Student: The binder covers a patch of helices and a neighbouring loop on a bacterial methylated-DNA-[protein]-cysteine S-methyltransferase DNA binding domain-containing protein. It is a nanobody, numbered sequentially along its chain.

The target is: MSTSFFQRVKHIIKRIPKGKVATYGQIAELAGNHRAARQVAWILHSSSEKQSLPWHRVVNSQGEISLKPNHGYEVQKALLKKESIELDEDGHIDLNQYLWKPSMSKWHTEL

The starting binder is: DVQLVESGGGLVQAGGSLRLSCAASGFTFSQSIMYWGRQAPGKGREWVSGIDGGGTVAAYASSVKGRFTISRDNAKNTLYLQMNNLKPEDTALYYCAKDKRDLGLKGGPDDDLYWGQGTQVTVSS

Computed backbone of the complex, before any changes:
């Protein structure tokens, strides 16, 4: 039984472990469309269920928070800090340390 | 129909305290990041504080950190701002707010906020 891209994106985001982050592009690839990173961002930040998802664990490919200052940037930074994920002085998360590394074959089986 | 109605403002002496409330309707309050902002006479709007939908973290402008506390009651669809040790420079119209669409993504739509009419806070010296 296949699920929609929208439902796969939400499912993947729910599984990002505490203390780890994922990128929009990574989630798009796991959900079956590696070119849909922008759509992942729209799904996540437009969903009425956003606060039930660990949306704060999703960052861009540079390890940066994509929310603008005064429009959620500070709240996301605080949520990440609560999980011991600090941004450096340039606003970047060290993806070598914090990027979630799930198995692609496992996700295709479960989705 | 998003509605945000602020209350609790008033005149207070420096060093005093006030608690602001914001009654929210027309959206899923518990799933929205909420903000307090303020606008002093003759100045632009200033972000004061933000809180996640679950109320698990809060962030503050440096000018109010340690003195103001944002909180929310999701059962009552109400946002609060406890303001302690008030200073004359805190005199402003205080409003609660939420983003209309994308939660302020870089490169996304420009500043679209739902915000209320505000409640006046006046701090006398």
């Amino acid at each position: 039984m296949s699920t929609s891209f929208f439902q796969r994106v939400k499912h993947i985001i729910k599984r990002i472990p505490k203390g780890k982050v994922a990128t929009y592009g990574q989630i798009a690839e796991l959900a079956g469309n590696h070119r849909a990173a922008r759509q992942v961002a729209w799904i996540l930040h437009s969903s009425s269920e956003k606060q039930s998802l660990p949306w704060h664990r999703v960052v861009n490919s540079q390890g940066e928070i994509s929310l603008k200052p005064n429009h959620g940037y500070e709240v996301q930074k605080a949520l990440l800090k609560k999980e011991s994920i600090e941004l450096d002085e340039d606003g970047h998360i060290d993806l070598n340390q914090y990027l979630w590394k799930p198995s692609m074959s496992k996700w295709h089986t479960e989705l | 129909d998003v509605q945000l109605v602020e209350s609790g403002g008033g005149l207070v002496q420096a060093g005093g305290s006030l608690r602001l409330s914001c009654a929210a309707s027309g959206f899923t309050f518990s799933q929205s990041i909420m903000y307090w902002g303020r606008q002093a006479p003759g100045k632009g709007r200033e972000w004061v504080s933000g809180i996640d939908g679950g109320g698990t973290v809060a962030a503050y402008a440096s000018s109010v950190k340690g003195r103001f506390t944002i909180s929310r009651d999701n059962a009552k669809n109400t946002l609060y701002l406890q303001m302690n040790n008030l200073k004359p420079e805190d005199t402003a119209l205080y409003y609660c707010a939420k983003d209309k669409r994308d939660l302020g993504l870089k490169g996304g739509p420009d500043d679209d906020l739902y915000w209320g009419q505000g409640t006046q806070v006046t701090v006398s010296s």

Tutor: Every structure and binding effect here is computed; nothing is measured. Each mutant is compared with the parent, the best design so far.

Student: With Q31G, T56G, D102G and G108A, does the binder hold the target more firmly?

Tutor: No, less firmly, by prediction. Binder Q31 loses the side chain that hydrogen-bonds to the backbone of target E49, and extra glycines may loosen the loops. The mutant has no reliable pose, so its new contacts are unknown.

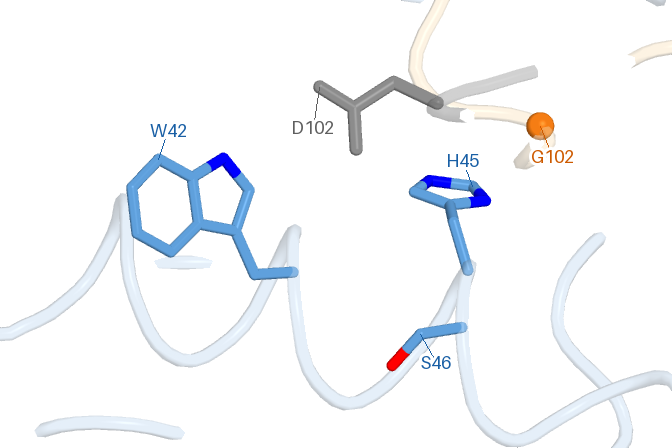
D102G beside target W42, H45 and S46, with the old side chain gray, the new orange and target residues blue. These views use one predicted model apiece and draw its polar contacts as dashes; some don't hold up in repeat predictions, and the text doesn't count them.

Student: Is Q31Y, Y35R, L103G and L105F together better, worse or the same?

Tutor: Predicted binding is far worse, with no trustworthy pose. In the parent, Y35 rests on target H71, and both leucines touch target L67. Disturbing that packing may be the cost.

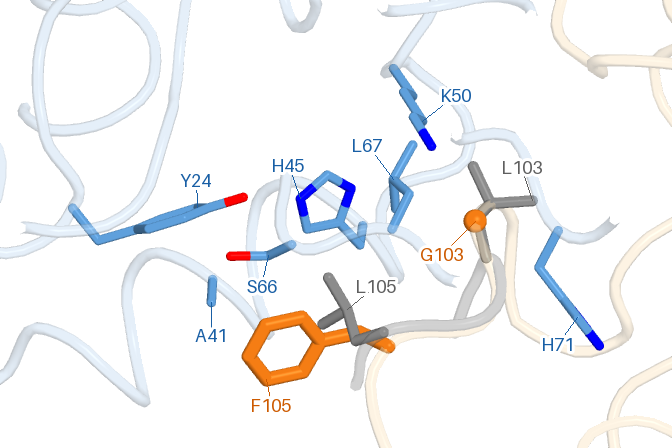
L105F and L103G near target A41, H45, K50 and L67.

Student: Do Y35E, G50R and P109E compromise recognition?

Tutor: Yes, severely in the model, which cannot place the mutant confidently. The ring against target H71 is gone, and arginine may not fit where binder G50 grazes target V75.

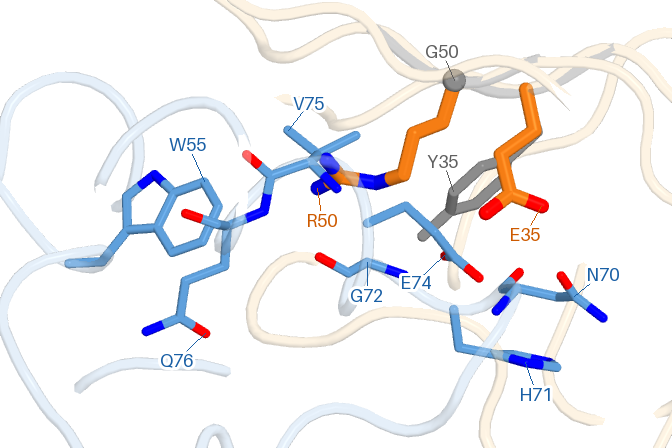
Y35E and G50R on the parent's pose, near target H71, G72 and V75.

Student: Before I order Q31M with K106Y, does it hurt binding?

Tutor: Yes, predicted binding suffers greatly. Binder K106 lies along target S66 and K68, where a ring may fit poorly, and methionine lacks the hydrogen-bonding amide of binder Q31. The new contacts are uncertain.

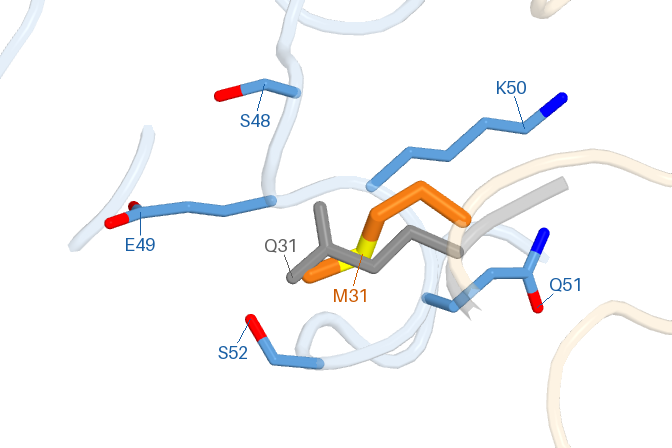
Q31M beside target E49, K50 and Q51.

Student: Would I51R, D102W and L105D give a firmer hold?

Tutor: No, a weaker one is expected, and the pose is unresolved. Binder L105 nestles against target A41, H45, S66 and L67; putting a charge there is probably costly.

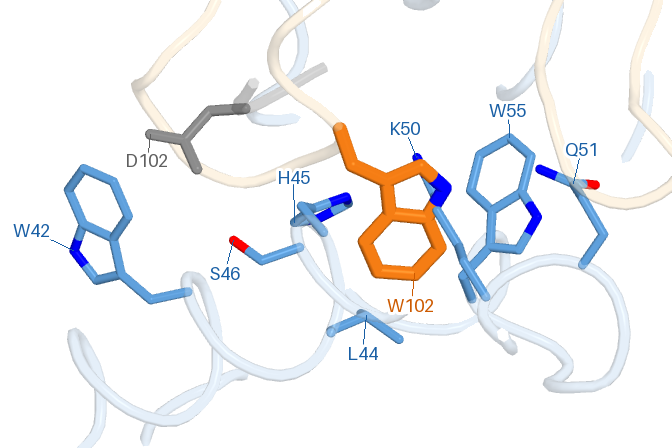
D102W on the parent's pose, near target H45, S46 and K50.

Student: How does the Q31D, T56K and K106E mutant compare with the parent?

Tutor: Far worse in predicted binding. It reverses the charge of binder K106, whose backbone hydrogen-bonds to target S66. Glutamate might seem to suit nearby target K68, so without a dependable pose the contacts don't explain this.

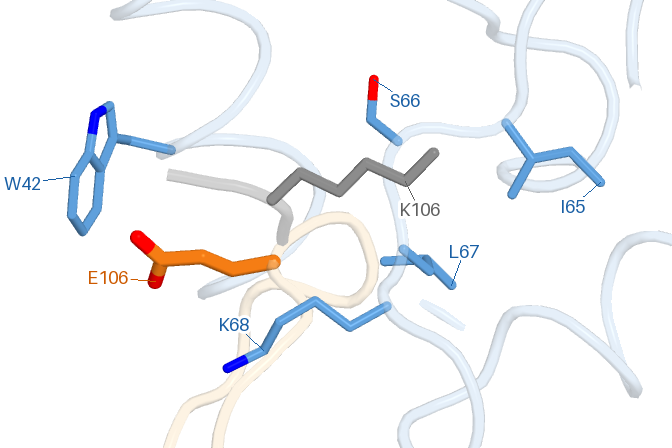
K106E on the parent's pose, beside target S66 and K68.

Student: Is recognition compromised by T56W, D102L, K106Y and D111Q?

Tutor: Yes, predicted recognition falls sharply, and no clear pose emerges. Binder D111 forms a salt bridge with target K68, which neutral glutamine cannot keep, though the other edits may share the blame.

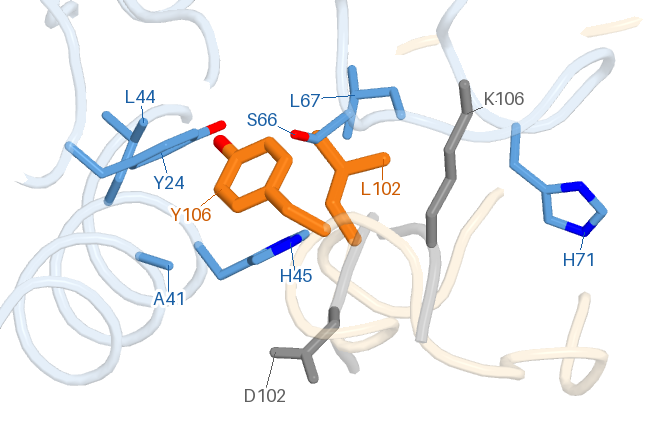
D102L and K106Y near target H45, S66 and L67.

Student: Before V57L, L103F, G104R and L105Y go on my order sheet, do they hurt?

Tutor: Yes, computed binding suffers badly, leaving the placement uncertain. Binder G104 makes a backbone hydrogen bond with target K68, and the other edited residues already pack against the target. Enlarging them all may overcrowd the interface.

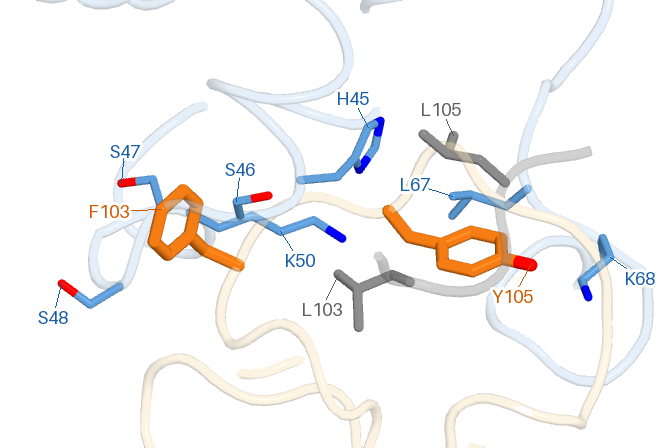
L105Y and L103F on the parent's pose, near target H45, K50 and L67.

Student: With D99N, L105Q and K106L, is the grip firmer?

Tutor: Yes, it is predicted to be firmer, and this becomes the parent. Binder N99 hydrogen-bonds to the backbone of target H71, where aspartate only packed. Binder Q105 keeps just target L67, while binder L106 takes over target A41 and H45. Backbone bonds to target S66 and K68 are lost, as is packing on target E49. The new amide bond may outweigh those losses, but no edit is isolated.

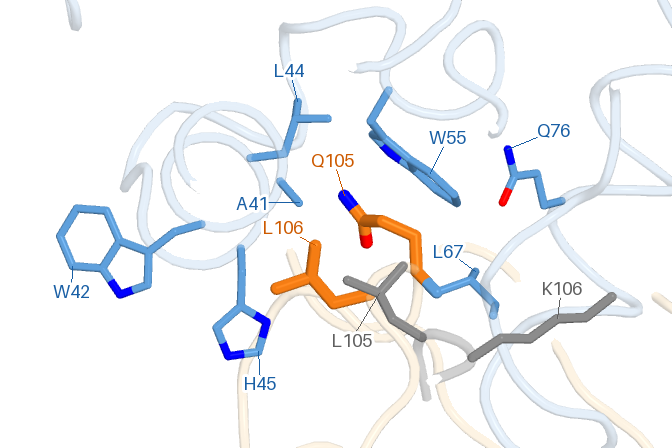
L105Q and K106L near target A41, H45 and L67, with the old binder laid onto the new pose.

Student: Is S32E with Y35N better, worse or the same as this parent?

Tutor: Worse, the prediction says. Binder Y35 packs against target H71 and G72 and hydrogen-bonds to their backbones, whereas asparagine only brushes target N70, probably lacking the reach. Binder E32 finds no steady partner, and packing on target K50 and K82 is lost despite some gains elsewhere.

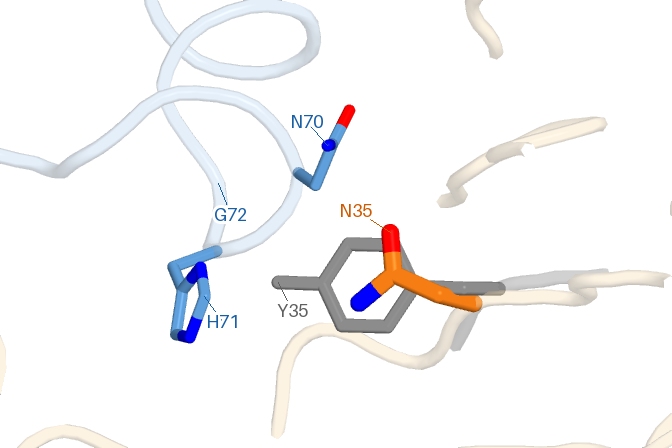
Y35N beside target N70, H71 and G72.

Student: Do Y35F, V57N, D102E and G104N impair recognition?

Tutor: Yes, heavily in the model, with no settled pose. Phenylalanine lacks the hydroxyl that binder Y35 offers the target's backbone. V57N also puts a polar group against target A78 and L79, which likely prefer hydrocarbon.

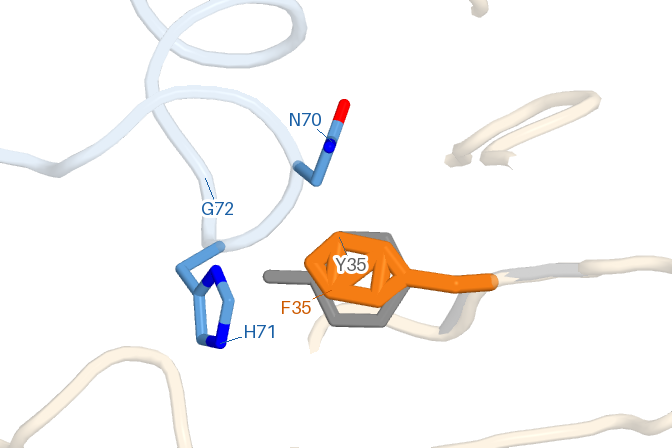
Y35F on the parent's pose, beside target N70, H71 and G72.

Student: Before I order S32H, G50V and R101H, does binding suffer?

Tutor: Yes, a large loss is predicted, and the new arrangement is unclear. Histidine may not reproduce the hydrogen bond from binder R101 to target H45. Valine, like arginine earlier, may crowd binder position 50 against target V75.

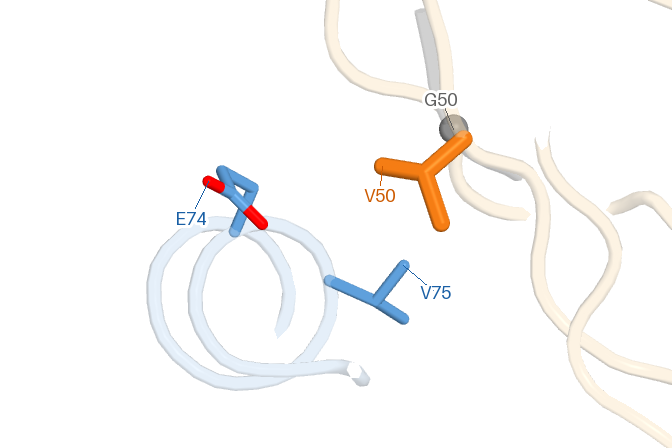
G50V beside target E74 and V75.

Student: Would N99Q and R101L make the binder hold on more firmly?

Tutor: No, far less firmly by prediction, without a convincing pose. Glutamine's extra carbon may misplace the amide that bonds to target H71, and leucine has no polar group to offer target H45.

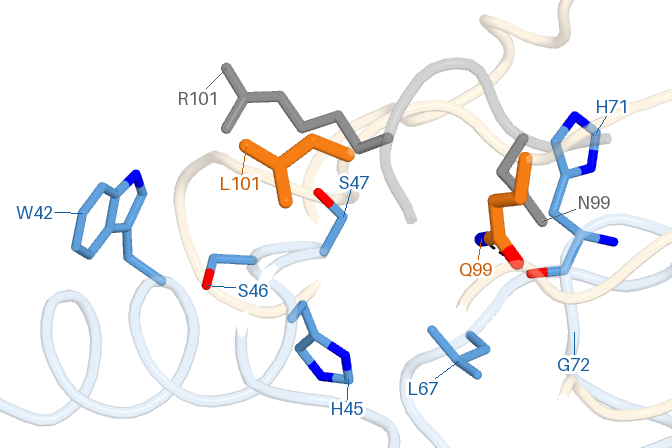
R101L and N99Q near target H45, H71 and G72.

Student: Where does the N99L, R101L and L103Q mutant stand against the parent?

Tutor: Far worse in computed binding. It removes polar side chains facing target H71 and H45, and replaces the leucine resting on target K50. R101L recurs in these two poor mutants, but neither isolates it or has a reliable pose.

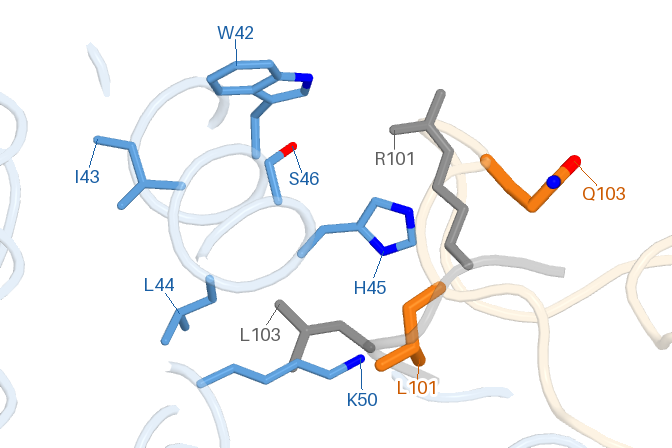
L103Q and R101L on the parent's pose, near target H45 and K50.

Student: Do D102G and L106K compromise recognition?

Tutor: No, predicted recognition improves, and both edits carry forward. Back at its starting lysine, binder position 106 trades packing on target A41 and H45 for contact with target K68 and a backbone bond with target S66. Binder G104 regains its backbone bond with target K68. This pairing plausibly outweighs losing the hold of binder D102 on target K50.

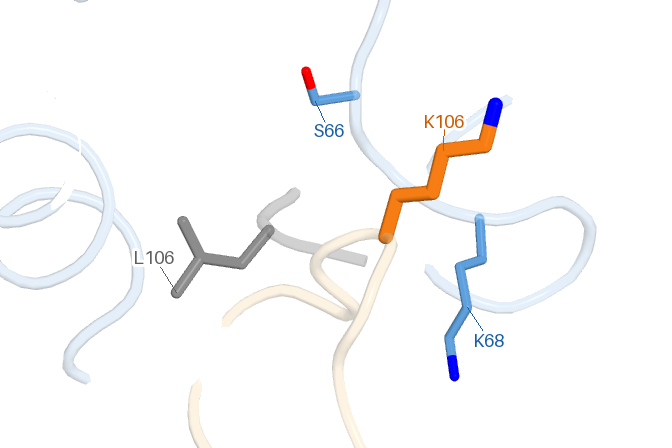
L106K beside target S66 and K68, with the old binder laid onto the new pose.

Student: Before I add I51V, G54D, L103I and L113W to the order, do they hurt?

Tutor: Yes, modelled binding drops steeply, and the pose is in doubt. Binder L103 now fits among target H45, K50, W55 and L67, where isoleucine's branching near the backbone may be awkward. Tryptophan may also be too bulky against target H71.

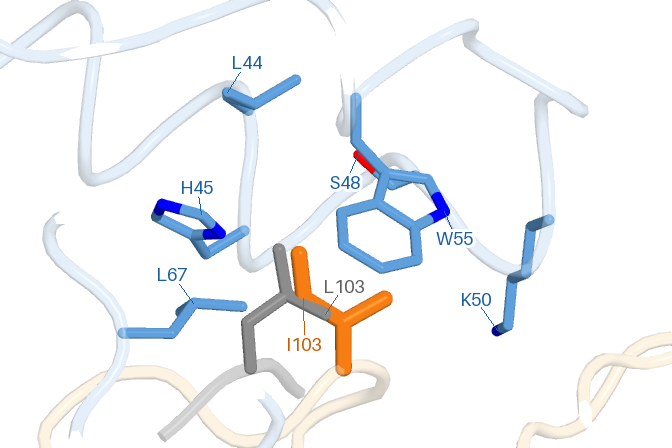
L103I among target H45, K50, W55 and L67.

Student: With Q31D, G54P, Q105L and L113M, is the hold firmer?

Tutor: Yes, a firmer hold is predicted, making this the parent. Binder Q105 packs only on target H45; the restored leucine also reaches target A41, S66 and L67, and binder residues 101 to 103 gain contacts with target H45. Better nonpolar filling is a likely contributor, though not isolated. Binder M113 keeps the contact with target H71, binder D31 only skims target K50, and binder P54 has no steady contact.

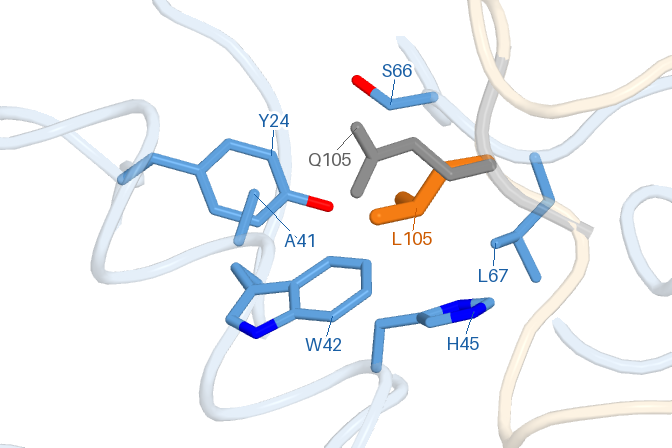
Q105L among target A41, H45, S66 and L67.

Student: Is the I33H, G53H and L105F mutant better, worse or the same?

Tutor: Far worse in predicted binding. Binder F105 keeps leucine's contacts and adds target Y24, and binder H53 reaches target Q51. But binder position 33 loses target V75, binder D52 loses target L79, and binder Y35 loses its bonds to the backbone of target H71 and G72. The added bulk may shift the binder off more valuable contacts.

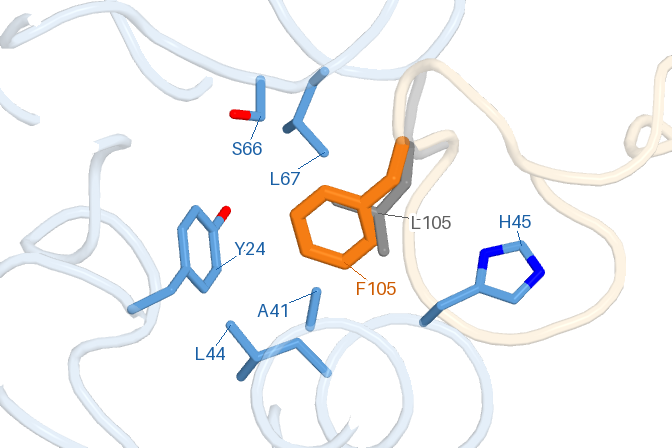
L105F among target Y24, A41, H45 and L67.

Student: Do Y35H, A59K and L103Y compromise recognition?

Tutor: Yes, the predicted loss is large, with no credible pose. Histidine may fall short of the backbone of target H71 and G72, while tyrosine may overfill the space among target L44, W55 and L67. Any attraction between binder K59 and target E74 apparently fails to compensate.

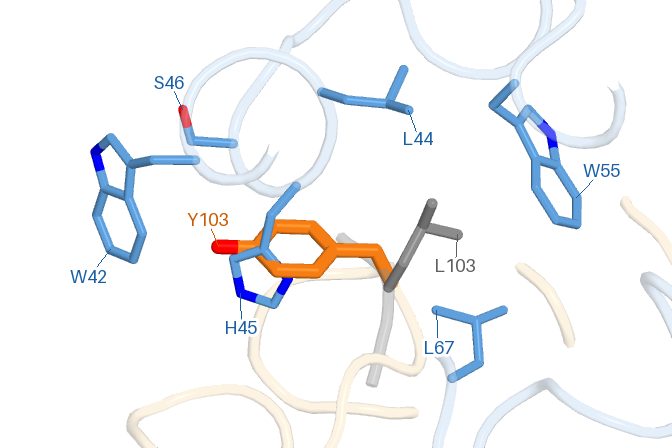
L103Y on the parent's pose, near target L44, W55 and L67.

Student: Which design ranks best overall?

Tutor: The one differing from the start by Q31D, G54P, D99N, D102G and L113M. Its predicted binding is far better than the start's, and its interface is modelled with moderate confidence.

Its sequence is: DVQLVESGGGLVQAGGSLRLSCAASGFTFSDSIMYWGRQAPGKGREWVSGIDGPGTVAAYASSVKGRFTISRDNAKNTLYLQMNNLKPEDTALYYCAKNKRGLGLKGGPDDDMYWGQGTQVTVSS

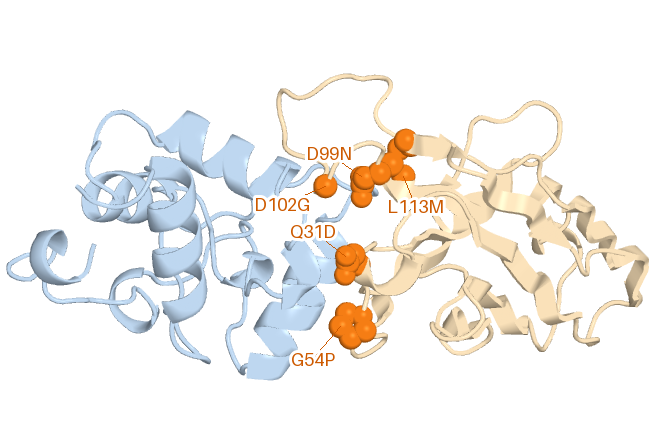
The final complex, with the target pale blue, the binder pale orange and side chains that differ from the start as orange spheres.

Student: What does this target want from a binder?

Tutor: The predictions favor a CDR3 that combines nonpolar packing with backbone hydrogen bonds. Binder L103 sits against target L44, W55 and L67, and binder L105 against target A41, H45, S66 and L67. Binder G104 and K106 pair with the target loop's backbone, while binder R101 and G102 engage target H45.

Around target H71 and G72, they favor hydrogen-bonding side chains of suitable reach: tyrosine at binder position 35 in CDR1 and asparagine at 99. An aspartate, binder D112 in this design, meets target K68. Compact nonpolar binder residues I33 and V57 cover target W55, V75, A78 and L79.

They disfavor replacing binder Y35, enlarging binder G50 or G104, and putting aromatic rings at binder positions 103, 105 or 106. Because every mutant combines edits, each of these preferences remains an inference.